# Side-chain requirements for a nanobody against a DUF1858 domain

The site considered here, on a bacterial DUF1858 domain-containing protein, poses a mixed chemical problem. Its helices present methionines and valines among small polar residues, while the adjoining loops carry glycines and acidic side chains. A binder must cover the nonpolar surface without stranding the polar groups beside it.

Target sequence: MSEINITGDMTTGEVTTRWPKTKEVFSKHFGTGCFTCPAFGGEPISMACTMHSTDVNVFVGELIEAAKKN

Starting nanobody (VHH): QVQLQESGGGLVQAGGSLTLSCAVSGLISSTYADGWFRQAPGKEREFVAAIDWRGGTTYYTDSVKGRFTISRDNAKNTVFLQMNSLKPEDTAVYYCAAFVRNSRGYSYNNPFDLYWGQGTQVTVSS

A model of the two together, with the target as the first chain:
Amino acid sequence: MSEINITGDMTTGEVTTRWPKTKEVFSKHFGTGCFTCPAFGGEPISMACTMHSTDVNVFVGELIEAAKKN
Amino acid sequence: QVQLQESGGGLVQAGGSLTLSCAVSGLISSTYADGWFRQAPGKEREFVAAIDWRGGTTYYTDSVKGRFTISRDNAKNTVFLQMNSLKPEDTAVYYCAAFVRNSRGYSYNNPFDLYWGQGTQVTVSS
């Protein structure tokens, strides 16, 4: 319960499915359109961050905080 | 470890087409995906397109969707970017890139090192 372990090696789909509140972080950094992209869900978070010029450490930290709100 | 060599850049009229190629060599078995980035004068390098090695899944930045197509020839270890309906704002140095998996540990937030080619200039005149 108290341990949220999200890393840049996990896929975007895996994280958003397990912790639905993390979708807010994706929308904030990548825009709401990212969920309609055919490739969304299969890519590692670190790769998604690179493709969107987003700092992976900042992004993962925000994902962890959002996951706690589930 | 991984070497990348771009080719196919040049000068083209607006509305025209151009195909970029990227020959990938070295220790390619660790490569997860190949892609293209571009950098216009005075701007940050930006993502254009990528293709992963296993599933062939393609990724595009919004400004190029419907105009650019990325593909890969696995036999030749070569990545292609077909650029159609080119616009002056597509003018940039285009870099081939490889996402290469590293072995830094289970809790690693960035499992990829990024390797770059030298770049090829694409100029789109109006």
């Amino acid at each position: 319960m108290s341990e949220i372990n999200i890393t840049g090696d996990m896929t975007t789909g895996e994280v958003t499915t397990r912790w639905p509140k993390t979708k807010e972080v994706f929308s904030k950094h990548f825009g709401t359109g990212c969920f309609t992209c055919p490739a969304f869900g299969g890519e590692p978070i670190s790769m998604a961050c690179t493709m969107h010029s987003t700092d992976v450490n900042v992004f993962v930290g925000e994902l962890i905080e959002a996951a706690k709100k589930n | 470890q991984v070497q990348l060599q771009e080719s196919g850049g040049g000068l083209v009229q607006a509305g025209g087409s151009l195909t970029l190629s990227c020959a990938v060599s070295g220790l390619i078995s660790s490569t997860y995906a190949d892609g293209w980035f571009r950098q216009a004068p005075g701007k940050e390098r930006e993502f254009v397109a990528a293709i992963d090695w296993r599933g062939g899944t393609t990724y595009y930045t919004d400004s190029v969707k419907g105009r650019f197509t990325i593909s890969r020839d696995n036999a030749k270890n070569t990545v292609f970017l077909q650029m159609n309906s080119l616009k002056p704002e597509d003018t940039a140095v285009y870099y081939c890139a490889a996402f290469v998996r590293n072995s830094r540990g289970y809790s690693y937030n960035n499992p990829f090192d990024l390797y770059w080619g030298q770049g090829t200039q694409v100029t789109v005149s109006s």

Numbering is sequential along each chain and follows no antibody scheme. Every structure is computed, and every statement about binding rests on a prediction of interface quality, not on measurement. Each round alters the best design so far, called the incumbent, and all swaps are in the binder.

## Round 1

The swap is F to L at position 112, a CDR3 residue resting against target P44. Predicted binding is essentially unchanged, so the incumbent stays. Leucine meets target M47 instead, apparently trading one nonpolar contact for a comparable one.

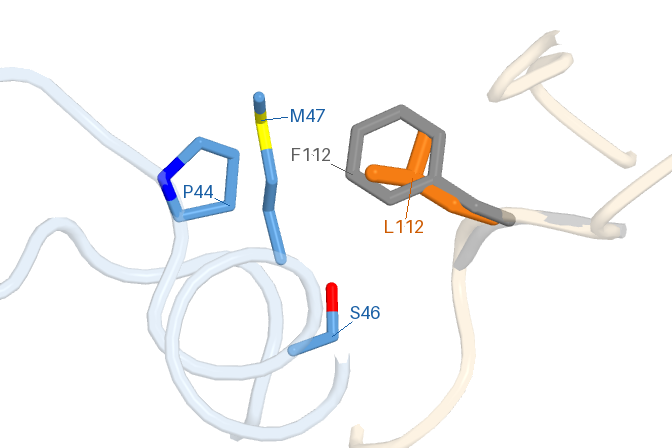
F to L at position 112 near target P44, S46 and M47, with the old side chain gray, the new one orange and target residues blue. These views use one predicted model apiece and draw its polar contacts as dashes; some don't hold up in repeat predictions, and the text doesn't count them.

## Round 2

CDR3 takes two swaps, Y to D at position 108 and P to R at position 111. The tyrosine grazes target T7, G8 and D9, and the proline lies against target G8, D9 and S46. Predicted binding is weaker, and no reliable bound arrangement emerges. An acid near D9 or a long side chain in proline's place could each be responsible.

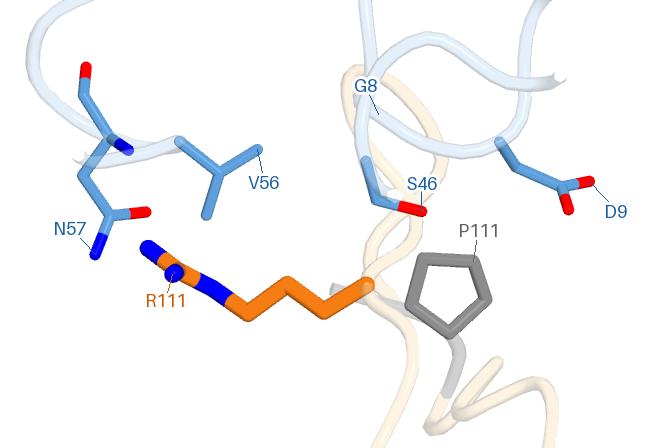
P to R at position 111, laid onto the earlier design's pose, with target G8, D9, S46, V56 and N57.

## Round 3

This round pairs W to V at position 53 in CDR2 with N to P at position 109 in CDR3. The tryptophan has no lasting target contact, whereas the asparagine hydrogen-bonds to target N57 and touches V60. Together they are predicted to impair binding. The variant cannot be placed with confidence, and the pair does not reveal which swap matters.

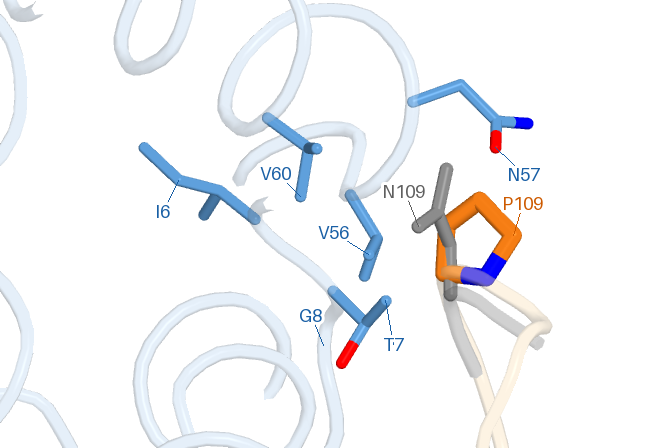
N to P at position 109, with target G8, V56, N57 and V60.

## Round 4

The swap P to Y at position 111 replaces the proline nestled against target G8, D9 and S46. Predicted affinity is lower. No dependable pose results, though a tyrosine may simply be too large for this spot.

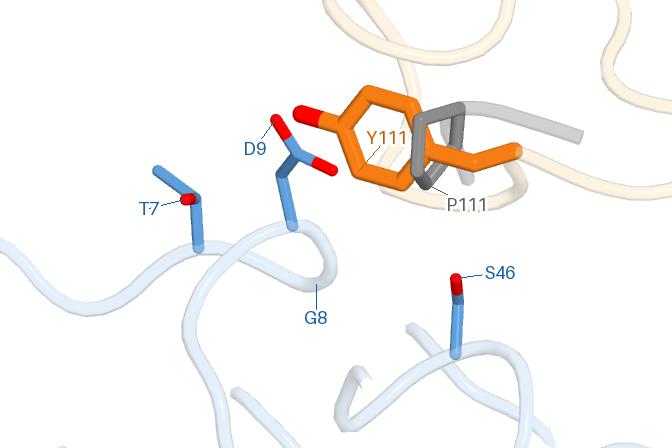
P to Y at position 111, with target T7, G8, D9 and S46.

## Round 5

The same proline, beside target G8, D9 and S46, undergoes the swap P to N at position 111. This is predicted to diminish binding, and the complex is again uncertain. Asparagine is modest in size, so bulk alone is an insufficient explanation. Proline probably contributes both a snug nonpolar ring and a restrained backbone.

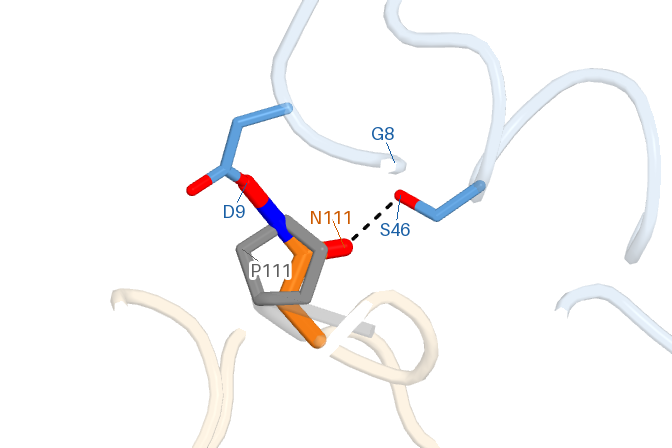
P to N at position 111, with target G8, D9 and S46.

## Round 6

In CDR3, L to G at position 114 removes a side chain that only brushes target T50. Predicted binding is much weaker, with no trustworthy pose. So light a contact does not explain the loss; leucine may support the loop's shape, which a flexible glycine would loosen.

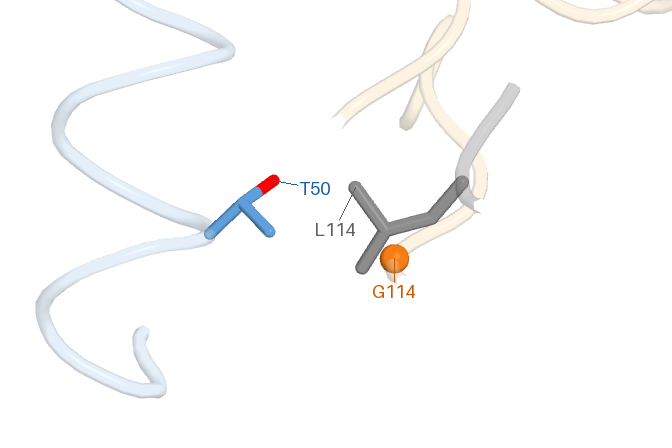
L to G at position 114, with target T50.

## Round 7

The swaps are A to L at position 50 in CDR2 and Y to M at position 108. The alanine just reaches target M47, and the tyrosine skims target T7, G8 and D9. Predicted affinity is about level, and the incumbent is retained.

Leucine now contacts target M47 and M51, while methionine lies along target T7 and D9 and forms a backbone-to-backbone hydrogen bond with D9. However, binder A33 loses target M47 and binder N110 loses target V56, so gains and losses may cancel.

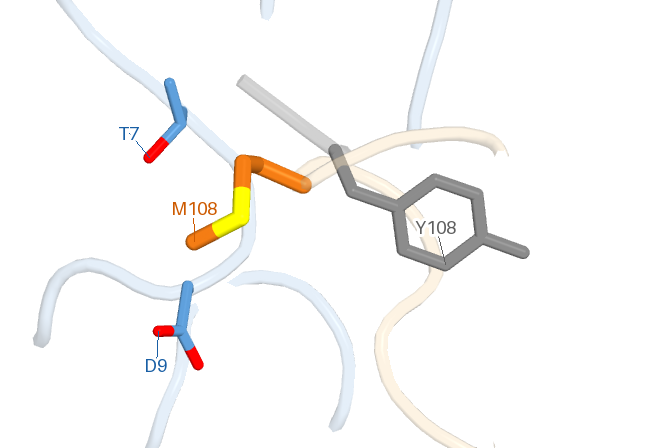
Y to M at position 108, with target T7 and D9.

## Round 8

In CDR1, Y to R at position 32 replaces a ring that covers target P44 and M47. The swap is predicted to impair binding. Although the variant has no well-defined pose, a charged, flexible side chain is plausibly a poor cover for these nonpolar residues.

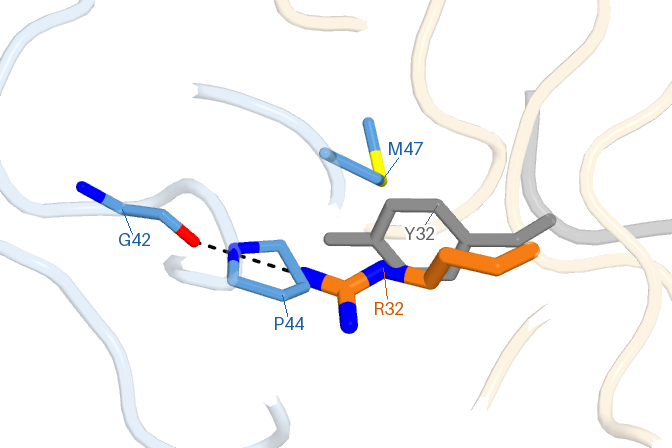
Y to R at position 32, with target G42, P44 and M47.

## Round 9

Here N to P at position 109 is made alone, replacing the residue that bonds to target N57 and touches V60. Predicted binding is weaker and the placement unresolved, so this swap could account for round 3 by itself. Proline lacks the side-chain amide, which likely costs the hydrogen bond, and it may also distort the loop.

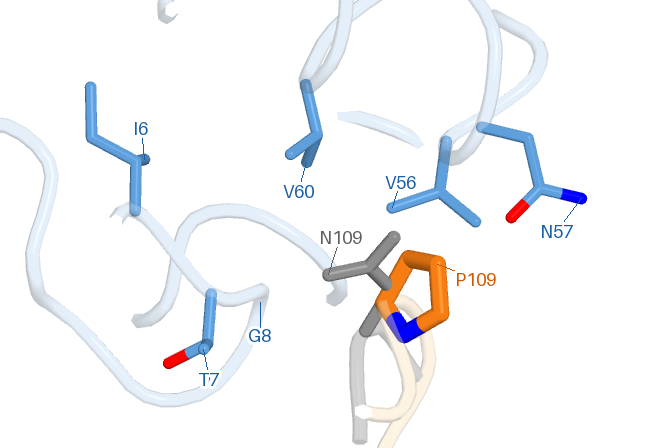
N to P at position 109, with target I6, T7, G8, V56, N57 and V60.

## Round 10

The swap D to I at position 52 concerns a CDR2 aspartate with no consistent target partner. It is predicted to boost binding, and the variant becomes the incumbent.

Isoleucine settles against target M47. Binder Y59 gives up M47 and gains a hydrogen bond to the backbone of target A39, while binder N110 loses target V56. The likely benefit is that a hydrocarbon replaces a charge beside the methionine.

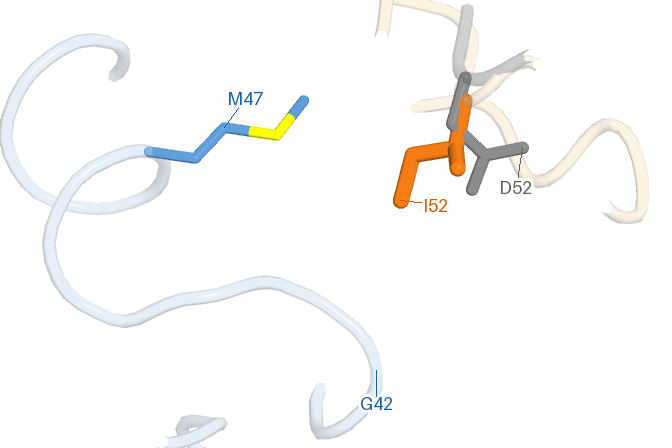
D to I at position 52, with target G42 and M47.

## Round 11

The swap is N to G at position 109. In the new incumbent this asparagine hydrogen-bonds to target N57 and the backbone of G8, and it touches V56 and V60. Predicted affinity is far lower, and no credible complex is obtained. Removing the side chain presumably breaks a bridge between the target's loop and helix.

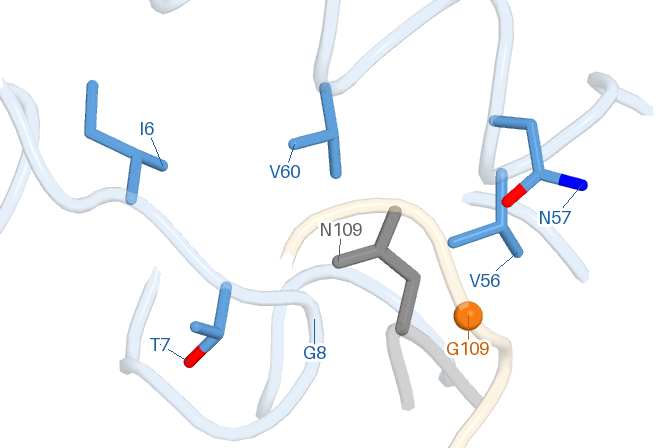
N to G at position 109, with target G8, V56, N57 and V60.

## Round 12

This round combines T to I at position 57 in CDR2 with S to R at position 107 in CDR3. The threonine sits against target A39, and the serine makes no regular target contact. Predicted binding is stronger, and both swaps are carried forward.

Isoleucine touches A39 only lightly here, while the backbone of binder R107 hydrogen-bonds to target D9. A positive charge may suit that acidic neighborhood, but neither swap can be credited separately.

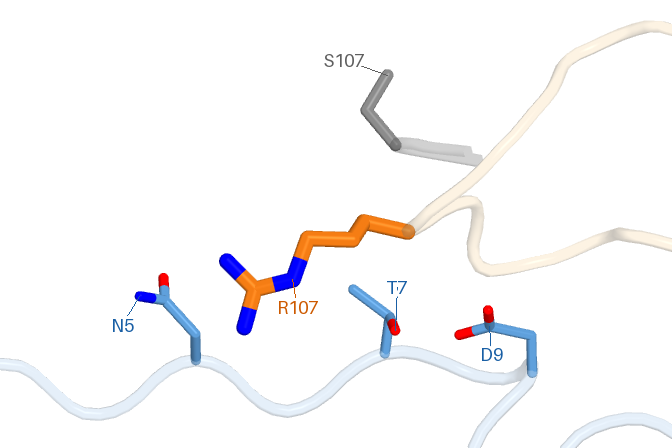
S to R at position 107, with target N5, T7 and D9.

## Round 13

With Y to T at position 108, a smaller residue replaces the ring that grazes target T7, G8 and D9. The change is predicted to improve binding and joins the incumbent. The backbone of binder T108 hydrogen-bonds to the backbones of target G8 and D9, with a further bond to D9. A compact side chain probably lets the main chains approach more closely.

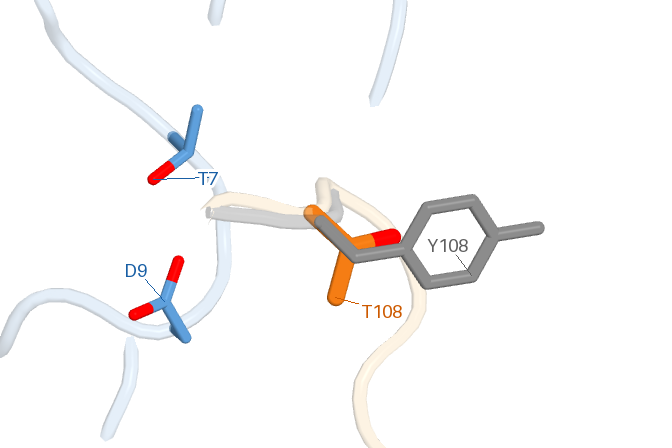
Y to T at position 108, with target T7 and D9.

## Round 14

The swap T to V at position 108 exchanges a hydroxyl for a methyl on the residue whose backbone bonds to target G8 and D9. Predicted affinity hardly moves, and threonine stays. Valine preserves the same hydrogen bonds, suggesting that the small, branched shape matters more than the hydroxyl.

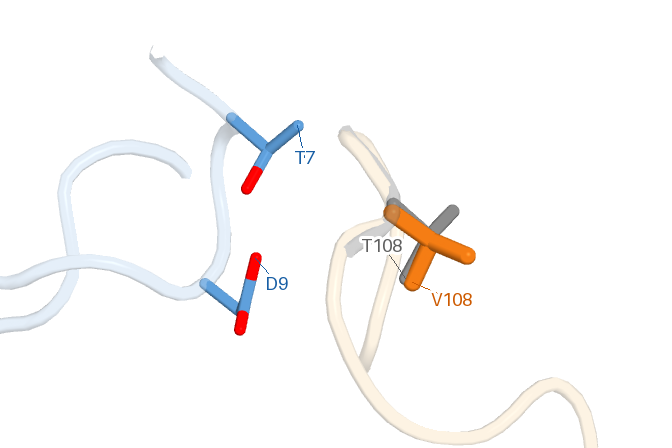
T to V at position 108, with target T7 and D9.

## Round 15

The swaps are I to R at position 52, which contacts target M47, and R to S at position 107, whose backbone bonds to target D9. Predicted binding is much weaker.

Serine keeps the bond to D9, but binder R52 leaves M47 and only skims target G42. Binder A33 also loses M47, and binder I57 and Y59 lose, respectively, their contact and hydrogen bond with target A39, although Y59 regains M47. This disruption around CDR2 suggests that the charge at position 52 is the main cause, without proving it.

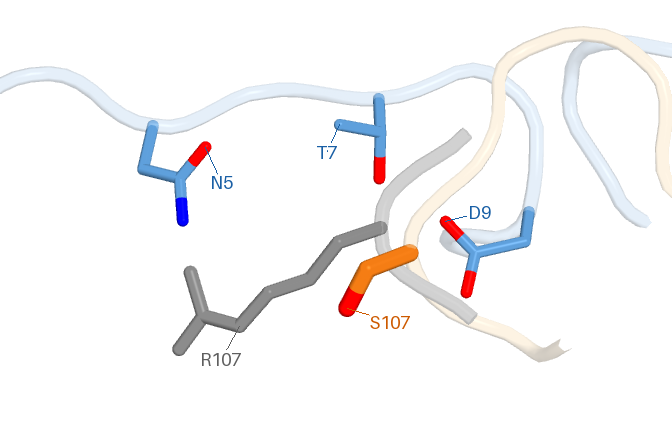
R to S at position 107, with target N5, T7 and D9.

## Round 16

This round joins N to V at position 109 and P to Y at position 111. The asparagine links target G8 with V56, N57 and V60, and the proline adjoins target G8, D9 and S46. The pair is predicted to diminish binding sharply.

Valine still touches V56, N57 and V60 but makes no hydrogen bonds, and tyrosine retains only D9. Binder R107 and T108 lose their bonds to D9, while binder F112 and L114 gain contact with target M47 and T50, respectively. The loop seems to shift, and the added nonpolar contacts do not compensate.

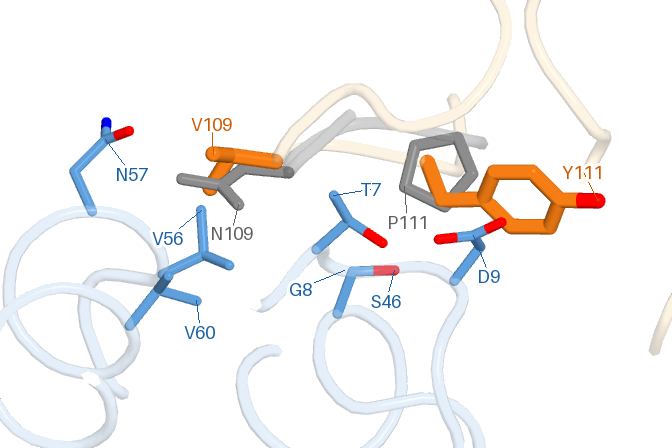
N to V at position 109 and P to Y at position 111, with target G8, D9, S46, V56, N57 and V60.

## Round 17

The swaps R to E at position 107 and N to G at position 109 alter one residue bonded to target D9 and another bonded to target G8 and N57. Predicted affinity falls steeply, and the binder has no convincing placement. Glutamate might repel D9, but glycine alone was similarly costly in round 11, so the effect of the charge reversal remains unknown.

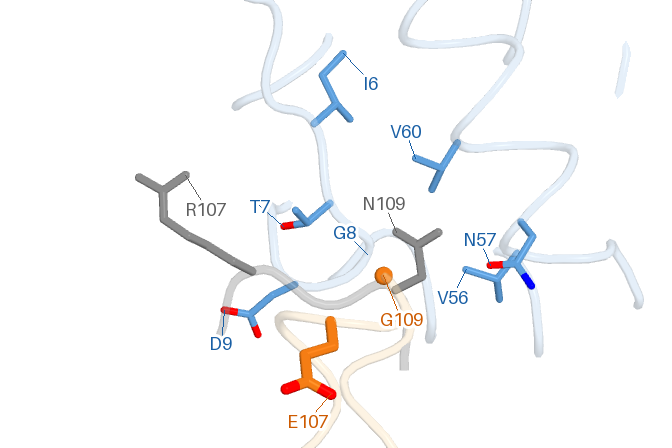
R to E at position 107 and N to G at position 109, with target G8, D9, V56, N57 and V60.

## Round 18

In CDR3, F to E at position 99 replaces a ring lying across target M47 and T50. This is predicted to impair binding severely. No reliable pose is found; the probable cost is the loss of aromatic packing and the burial of a charge against methionine.

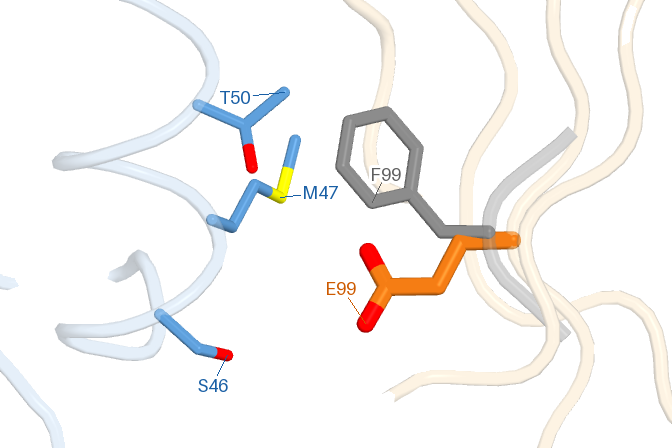
F to E at position 99, laid onto the earlier design's pose, with target S46, M47 and T50.

## The resulting design

The best design is the incumbent from round 13, carrying D to I at position 52, T to I at position 57, S to R at position 107 and Y to T at position 108. Its predicted binding is much stronger than that of the start, though the modelled interface is only moderately certain.

Final sequence: QVQLQESGGGLVQAGGSLTLSCAVSGLISSTYADGWFRQAPGKEREFVAAIIWRGGITYYTDSVKGRFTISRDNAKNTVFLQMNSLKPEDTAVYYCAAFVRNSRGYRTNNPFDLYWGQGTQVTVSS

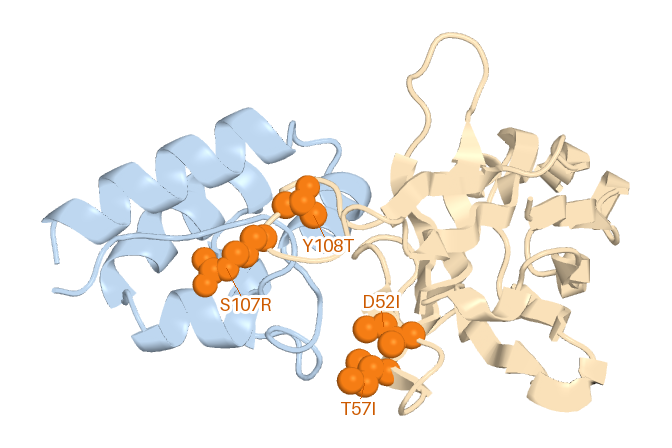
The whole final complex, with the target pale blue, the binder pale orange and side chains that differ from the start as orange spheres.

## What the target asks of a binder

The predictions favor a nonpolar cover for target M47 and its neighbors, supplied by binder Y32, A33, I52 and F99, with position 112 accepting phenylalanine or leucine. Framework F37 and F47 meet target T50 and M51, and binder Y59 hydrogen-bonds to target A39 and E43, but these positions are untested.

Along target G8 and D9, the predictions favor backbone hydrogen bonds, with a small, branched threonine or valine at binder position 108. They also favor binder N109 bridging target G8 and N57, a compact proline at 111 and leucine over glycine at 114. Binder I57 and R107 are supported only as a pair.

The changes predicted to be best avoided are charged side chains facing target M47, replacements for binder N109 or P111, and glycine at position 114, even though that residue hardly contacts the target.